# Substitutions in an antibody Fv against a Chitinimonas thioredoxin family protein

The target was a thioredoxin family protein from Chitinimonas, or possibly one domain of it.

Target sequence: MTERVLLTLFGREYCGLCQQMREELHLLAPDLNLDVIWFDIDDDDAVEARYTEMVPVLTGLGDEVICFYHLDRYKLEAYLARQSLG

Starting Fv, with each chain numbered sequentially: VH: QVKLVESGGGVVQPGRSLRLSCEASGFTVSSHAMHWVRQAPGKGLEWVAVISSSRGGTYYADSVKGRFTISRDNSKNTVFMQMDSLRAEDTAVYYCHRMKFGLTYTDDYWGQGTLVTVSS VL: DIQMTQSPSTLSASVGDRVTITCRASQFVYNNLAWYQQKPGKAPKLLIYKADILESGVPSRFSGSGSETHFTLTISSLQPDDVATYYCQEYVDDSFTFGQGTKVEIK

Computed backbone of the complex, before any changes:
């Protein structure tokens, strides 16, 4: 049984660094069984205030920050390993 | 076929206002970030402003912040730039630009430009 | 603010010459760098994005290289049609700064 892991990527549409992480996650998603939700922080004032200086921010369950600014594959895989134990 | 057509340029005195329009066809402006880029006569390109496809994402170059406002009207498929308190240094051709920033969007598009001349 | 510095400001070369234009950023832009070509009286045209990816329909004599803060646009064999002004632009975050431009001429 495959269980997809839900992640949320926070960023801004026009931000090159944000779109870079988005594309990297899109390429990894089939192999790592990811379901990545894109959230443009400019759509919500509270989310914008929280993440404006940190984007792109990758989060998991319960808003746990996995990494920000650059995709950290080590941290991502460590997070995924913890999810498979549940 | 994607097309961007700017309008609203003209000759105005310093301190006056103009509103530029960029009418899009072949795509929905609400689905893309849209930019204004200007070029003073004989000079290089200068980025001016961006509006994201989100509801609240606007950013401006320091040289225009507080004087220029980018907006859009999705029912008209049009991006606007309201330019207030115009100065001589705002004289330029103003381009509407849909910028390519990833592999998931197809192409980079520019309008033909509209000339704004600020002189007394 | 990110400053983008191009060199040279003007370049004259013969048809068939290899031409190199550089662009330096004052901060890390990683690979979030585009190159544009502009001919007089025309809107700019995208040549290269993500520092080294050639836009569809652009001749293969154009190439981009570099990352982080130092970038190069190369024309392997200059053609008459390449007479234009070239601009780099960063798009790493929210500033979208252009370089000042490099005018390429034929001797």
């Amino acid at each position: 049984m495959t269980e997809r892991v839900l992640l949320t990527l926070f960023g801004r549409e026009y931000c090159g660094l944000c779109q870079q992480m988005r594309e990297e996650l899109h390429l990894l998603a089939p192999d790592l069984n990811l379901d990545v939700i894109w959230f443009d922080i400019d759509d919500d004032d509270a989310v914008e205030a929280r993440y404006t200086e940190m984007v792109p921010v990758l989060t998991g369950l319960g808003d746990e920050v996995i990494c920000f600014y650059h995709l950290d594959r080590y941290k991502l895989e460590a997070y995924l390993a913890r999810q498979s134990l549940g | 076929q994607v097309k961007l057509v700017e309008s609203g340029g003209g000759v105005v005195q310093p301190g006056r206002s103009l509103r530029l329009s960029c009418e899009a066809s072949g795509f929905t402006v609400s689905s893309h970030a849209m930019h204004w880029v200007r070029q003073a006569p004989g000079k290089g390109l200068e980025w001016v402003a961006v509006i994201s496809s989100s509801r609240g994402g606007t950013y401006y170059a320091d040289s225009v912040k507080g004087r220029f406002t980018i907006s859009r009207d999705n029912s008209k498929n049009t991006v606007f730039m309201q330019m207030d308190s115009l100065r001589a240094e705002d004289t330029a051709v103003y381009y509407c630009h849909r910028m390519k920033f990833g592999l998931t969007y197809t192409d980079d598009y520019w309008g033909q430009g509209t000339l704004v001349t600020v002189s007394s | 603010d990110i400053q983008m510095t191009q060199s040279p400001s003007t370049l004259s070369a013969s048809v068939g010459d290899r031409v190199t234009i550089t662009c330096r950023a004052s901060q890390f832009v990683y690979n979030n760098l585009a190159w544009y070509q502009q001919k007089p009286g025309k809107a700019p045209k995208l040549l290269i994005y993500k520092a080294d990816i050639l836009e569809s329909g652009v001749p293969s004599r154009f190439s981009g290289s570099g990352s982080e803060t130092h970038f190069t646009l190369t024309i392997s064999s200059l053609q008459p049609d390449d007479v234009a002004t070239y601009y780099c632009q960063e798009y790493v975050d929210d500033s979208f700064t252009f370089g000042q431009g490099t005018k390429v001429e034929i001797k």

All structures, and all gains or losses in binding, were computed rather than measured.

## Mutant 1: VH F101Y

Following VH F101Y, the Fv was predicted to bind more strongly. In CDR-H3, the phenylalanine had rested against target E13 and Q19, whereas the tyrosine lay against target Y14. The added hydroxyl may have favored a different placement of the ring on this partly polar surface. This mutant became the parent.

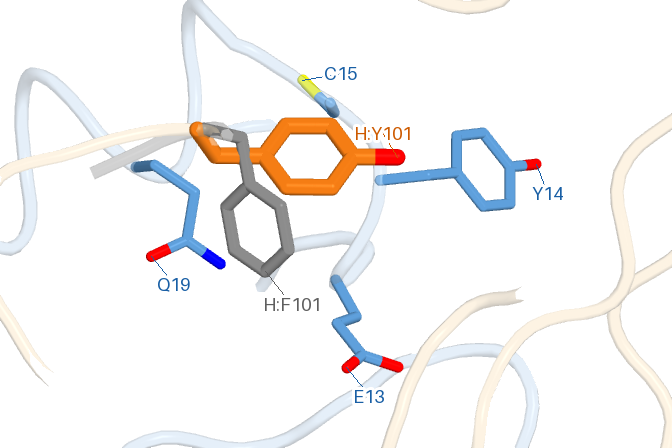
VH F101Y with target E13, Y14, C15 and Q19, showing the old side chain in gray, the new one in orange and target residues in blue. These views use one predicted model apiece and draw its polar contacts as dashes; some don't hold up in repeat predictions, and the text doesn't count them.

## Mutant 2: VH G57K

Predicted binding after VH G57K deteriorated sharply. The CDR-H2 glycine had only grazed target D42, and the mutant could not be placed reliably on the target. Lysine beside an aspartate looks complementary, but no contacts were available to explain the loss. The parent was kept.

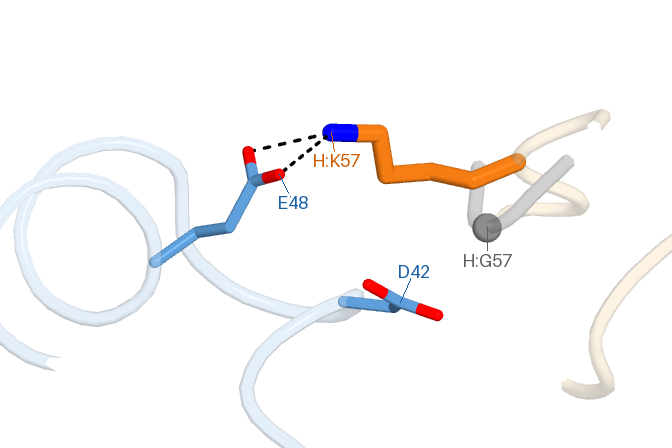
VH G57K with target D42 and E48.

## Mutant 3: VH R55Y + VH G102D + VL D93E

When VH R55Y + VH G102D + VL D93E was introduced, the modelled complex was much weaker. VH R55 had hydrogen-bonded to target D43 and formed a salt bridge with D45, while the other two positions had made only marginal contact. No dependable binding mode emerged. Removing a positive charge and adding a negative one probably suited this acidic surface poorly, although no single substitution could be blamed.

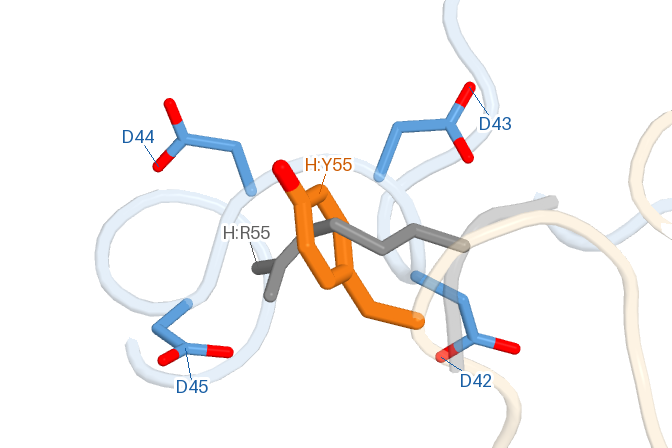
VH R55Y with target D42, D43, D44 and D45.

## Mutant 4: VH S31R

With VH S31R, the Fv was expected to bind far more weakly. The CDR-H1 serine had sat at the fringe of the interface, just reaching target E13. Despite its complementary charge, arginine gave no trustworthy complex, so the cause remained unclear.

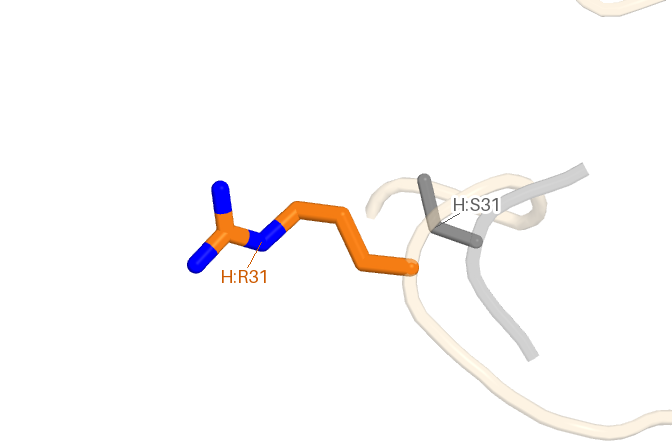
VH S31R, with no target residue near enough to be drawn.

## Mutant 5: VH G57K + VL N32S + VL D93L

Computed binding after VH G57K + VL N32S + VL D93L improved greatly, and this mutant became the parent. In CDR-L3, D93 had skimmed target Y14, C15 and G16, whereas the leucine packed against target L17. VL S32 preserved the asparagine's contact with target G16.

VH K57 settled against target D42, as did VH S52 and Y59, the latter adding a hydrogen bond. In exchange, VH S52 left target Y14, VH S54 left target D40, and VH S53 lost its backbone hydrogen bond to target E13.

Trading a carboxylate for a hydrophobic group beside target L17 plausibly helped, but neither VL substitution was tested alone. Since VH G57K by itself had been damaging, its effect apparently depended on the accompanying changes.

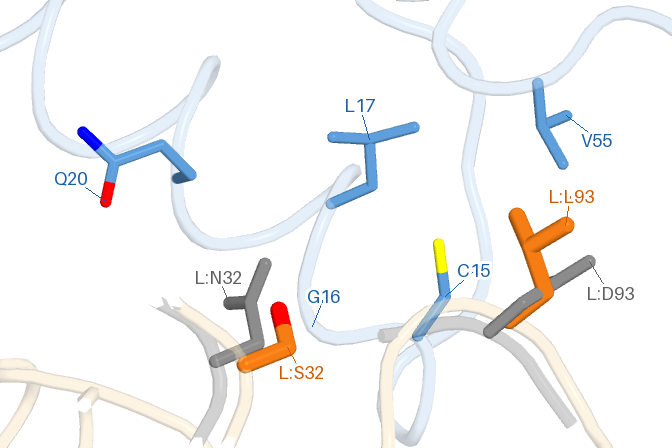
VL D93L and VL N32S with target C15, G16, L17, Q20 and V55.

## Mutant 6: VH L103Y

When VH L103Y was introduced, the predicted complex was about as tight as before. The CDR-H3 leucine had leaned on target E23 and made a backbone hydrogen bond to it. Tyrosine spread across target Q19, R22, E23 and H26 but lost that bond, so the effects may have cancelled. The parent kept its leucine.

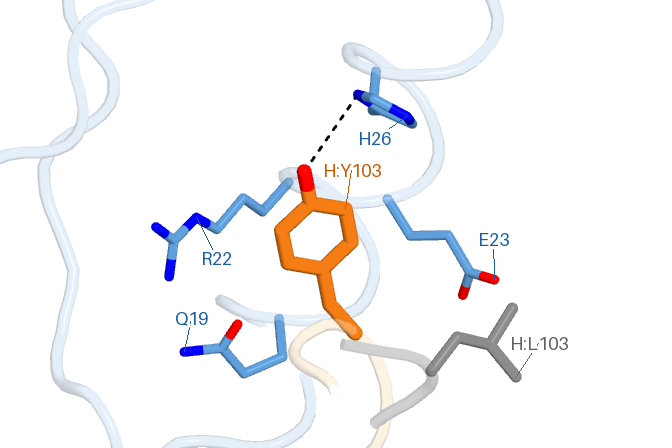
VH L103Y with target Q19, R22, E23 and H26.

## Mutant 7: VH S52Y

Following VH S52Y, the Fv was predicted to bind much more weakly. The serine had fitted against target D42, and with tyrosine no convincing arrangement was found. Perhaps this part of CDR-H2 had no room for a ring.

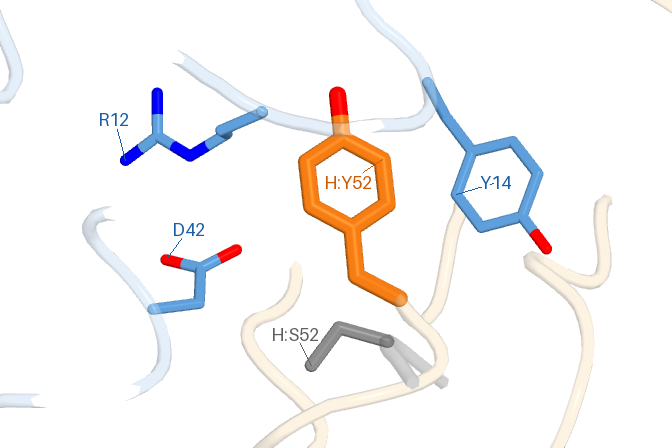
VH S52Y with target R12, Y14 and D42.

## Mutant 8: VH S31R + VH L103Y + VL F96A

Modelled binding after VH S31R + VH L103Y + VL F96A deteriorated. VL F96 had packed against target Y14, but alanine made no lasting contact. VH R31, like the serine, only brushed target E13, and VH Y103 kept the backbone bond to target E23 without the packing. Elsewhere, VH Y101 gained contact with target Q19, and VH Y59 stopped packing against target D42.

Losing the ring beside target Y14 was a likely cost, although VH S31R had been harmful in the earlier parent and may have contributed.

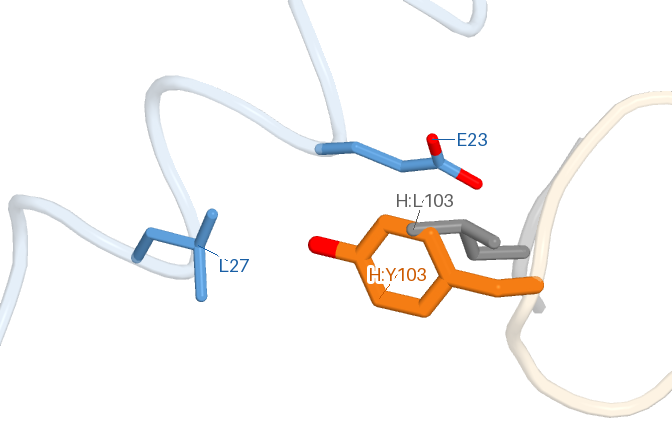
VH L103Y with target E23 and L27.

## Mutant 9: VH Y59I + VH L103Y + VH T104D

With VH Y59I + VH L103Y + VH T104D in place, the computed complex was essentially no different in strength, and the parent stayed. VH I59 still touched target Y14 but lacked the tyrosine's hydrogen bonds to target R12 and D42. VH Y103 traded its backbone bond for broader helix contact, and VH D104 lost the threonine's faint contact with target E23.

VH S52 moved from target D42 back to Y14, while VH S53 and S54 gained hydrogen bonds to target E13 and D40, respectively. This adjustment of CDR-H2 may have offset the losses.

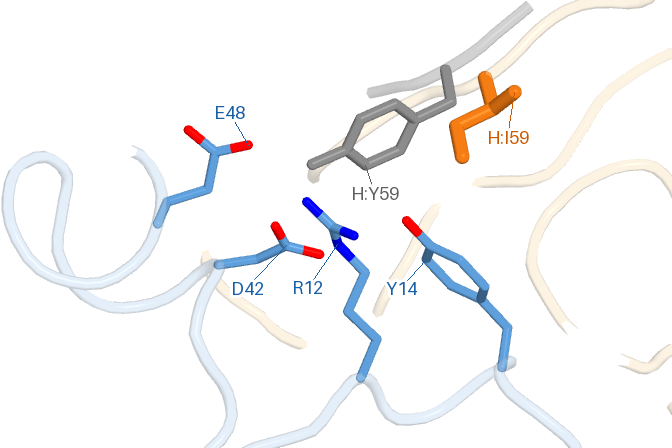
VH Y59I with target R12, Y14, D42 and E48.

## Mutant 10: VH S53R + VH Y101N + VL L93M

Following VH S53R + VH Y101N + VL L93M, the Fv was expected to bind far more weakly. VH R53 exchanged the serine's hydrogen bond to target E13 for packing there and salt bridges with target D40 and D43. VH N101 hydrogen-bonded to target E13 but gave up the ring's packing against E13 and Y14. VL M93 still met target L17, while VH L103 lost its backbone bond to target E23. The new salt bridges apparently could not compensate, though the individual effects were inseparable.

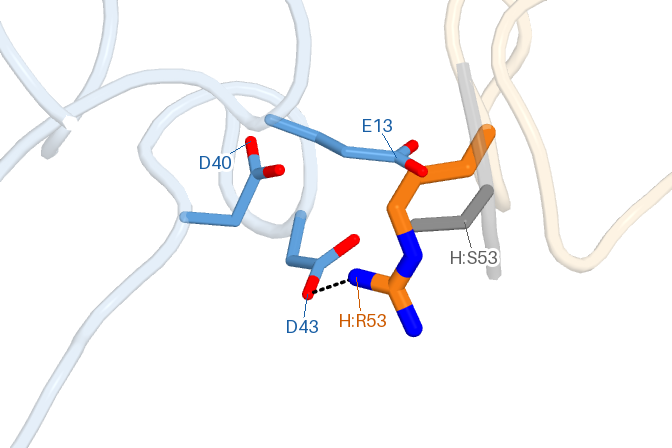
VH S53R with target E13, D40 and D43.

## Mutant 11: VH S31K + VL S32H + VL L93W

Predicted binding after VH S31K + VL S32H + VL L93W fell steeply. In the parent, VH S31 had been peripheral, while VL S32 and L93 had sat against target G16 and L17, respectively. All three side chains grew, so crowding was plausible, but the mutant gave no reliable structure in which to check.

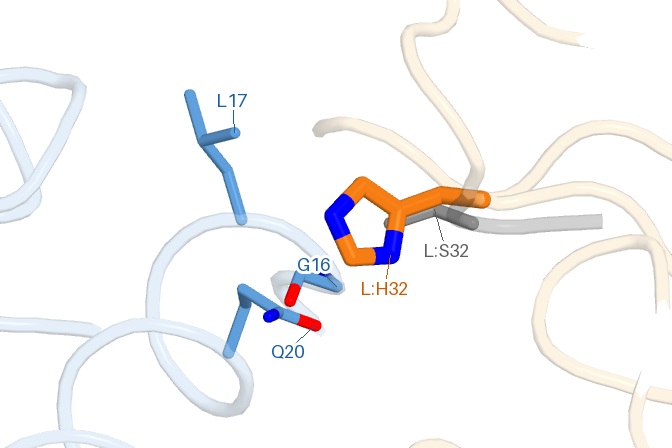
VL S32H with target G16, L17 and Q20.

## Mutant 12: VH S53K + VH S54N + VH Y101N

When VH S53K + VH S54N + VH Y101N was introduced, the modelled complex was much weaker. VH K53 formed salt bridges with target D40 and D43 in place of the serine's bond to E13, and VH N54 gained a hydrogen bond to target D43. However, VH N101 no longer reached target Y14, and backbone bonds disappeared between VH A33 and target E13 and between VH L103 and target E23.

As in mutant 10, a long basic residue at VH 53 came with loss of the VH 101 ring. Either or both could have been responsible.

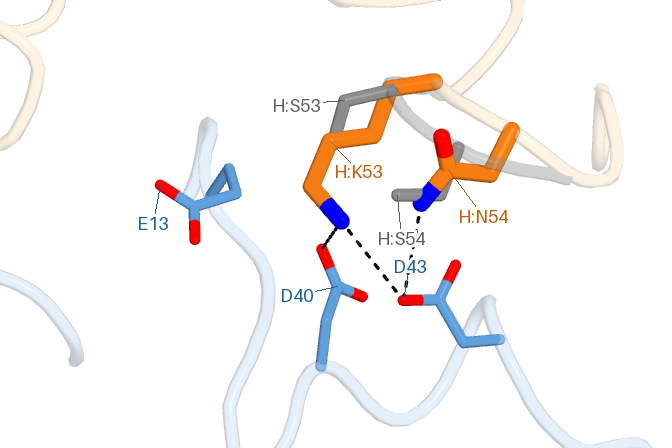
VH S53K and VH S54N with target E13, D40 and D43.

## Mutant 13: VH T104D

With VH T104D, the Fv was predicted to bind about as strongly as before. The threonine had scarcely reached target E23, and aspartate made no persistent contact, suggesting that this position contributed little. VH V50 lost its contact with target Y14 at no evident cost. The substitution was not carried forward.

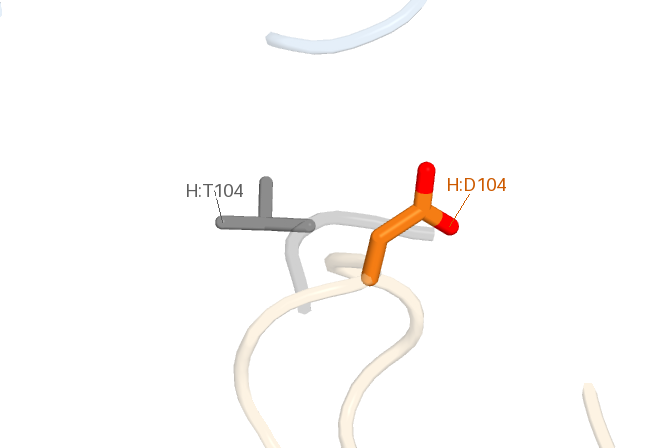
VH T104D, with no target residue within drawing range.

## Mutant 14: VH R55H + VL N31Q + VL V92T

Computed binding after VH R55H + VL N31Q + VL V92T worsened. VH H55 still hydrogen-bonded to target D43 but lacked the salt bridge with D45, as expected for a shorter, mostly neutral side chain. VL Q31 lost the asparagine's hydrogen bond to target Q20. VL T92 preserved the main-chain bonds to target G16 and L17, making the other two substitutions the likelier causes.

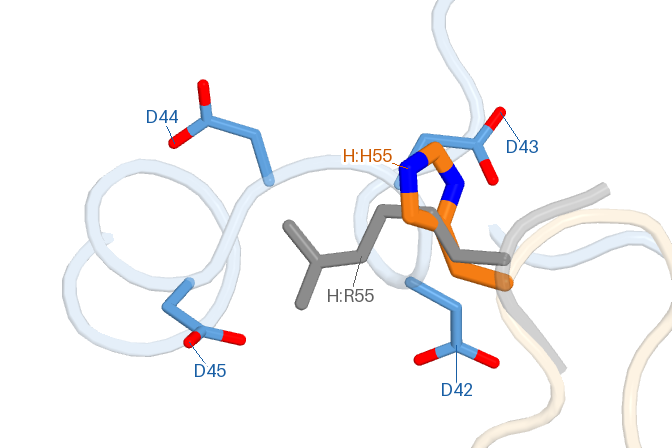
VH R55H with target D42, D43, D44 and D45.

## Mutant 15: VL S32F

When VL S32F was introduced, the predicted complex was far weaker. Serine had touched only target G16, whereas phenylalanine also reached L17 and Q20. Neighboring VL N31, however, lost its hydrogen bond to target Q20. The ring may have intruded on a close polar fit that accommodated serine or asparagine.

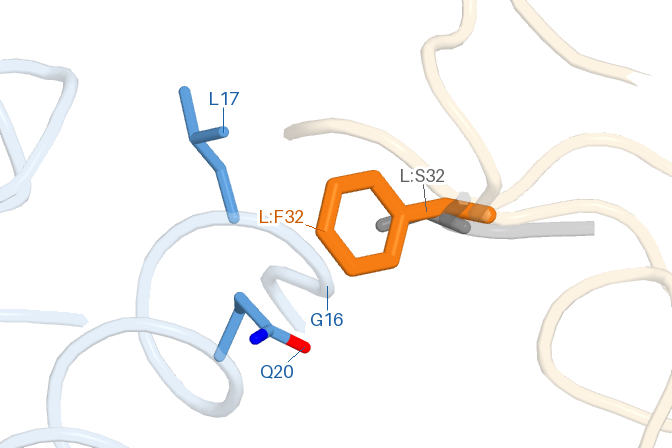
VL S32F with target G16, L17 and Q20.

## Mutant 16: VH A33H

Following VH A33H, the Fv was expected to bind much more weakly. The CDR-H1 alanine had nestled against target Y14 and made a backbone hydrogen bond to target E13. No credible complex was obtained with histidine, whose bulk may have prevented that close approach.

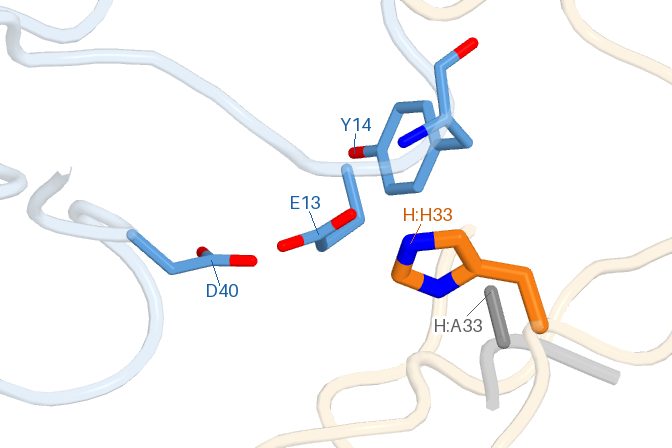
VH A33H with target E13, Y14 and D40.

## The final design and what the target wants

The best design was mutant 5, carrying VH G57K + VH F101Y + VL N32S + VL D93L. It was predicted to bind far better than the starting Fv, with moderate confidence in the modelled interface.

Final sequence: VH: QVKLVESGGGVVQPGRSLRLSCEASGFTVSSHAMHWVRQAPGKGLEWVAVISSSRGKTYYADSVKGRFTISRDNSKNTVFMQMDSLRAEDTAVYYCHRMKYGLTYTDDYWGQGTLVTVSS VL: DIQMTQSPSTLSASVGDRVTITCRASQFVYNSLAWYQQKPGKAPKLLIYKADILESGVPSRFSGSGSETHFTLTISSLQPDDVATYYCQEYVLDSFTFGQGTKVEIK

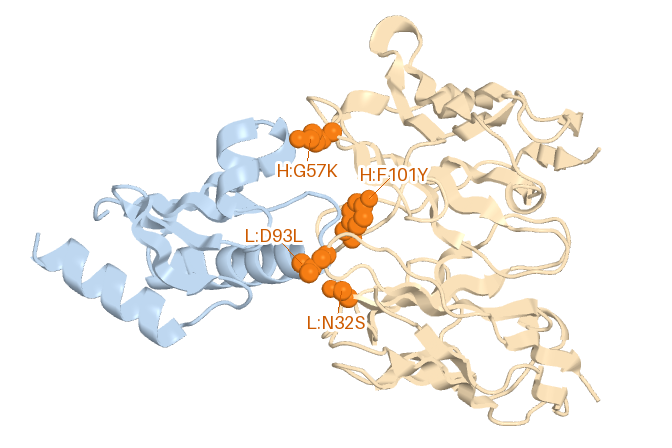
The final complex, with the target in pale blue, the binder in pale orange and side chains that differ from the start as orange spheres.

Around target E13 and Y14, the predictions favored tyrosine over phenylalanine at VH 101, a small residue at VH 33 and probably an aromatic ring at VL 96. Along the target's acidic stretch from D42 to D45, they favored a small serine at VH 52 and, less certainly, arginine at VH 55. Lysine at VH 57 was favored only in combination with the VL substitutions.

At the target helix bearing G16, L17 and Q20, the preferred design offered main-chain hydrogen bonds from VL Y91 and V92, a compact residue at VL 32, asparagine at VL 31 and a hydrophobic leucine at VL 93. VH 103 and 104 tolerated the changes tried, as did VH 59 in combination.

The predictions argued against bulky rings at VH 33, VH 52 and VL 32, and against adding positive charge merely because the target was acidic: every mutant with arginine or lysine at VH 31 or VH 53 had weaker predicted binding, even where new salt bridges formed.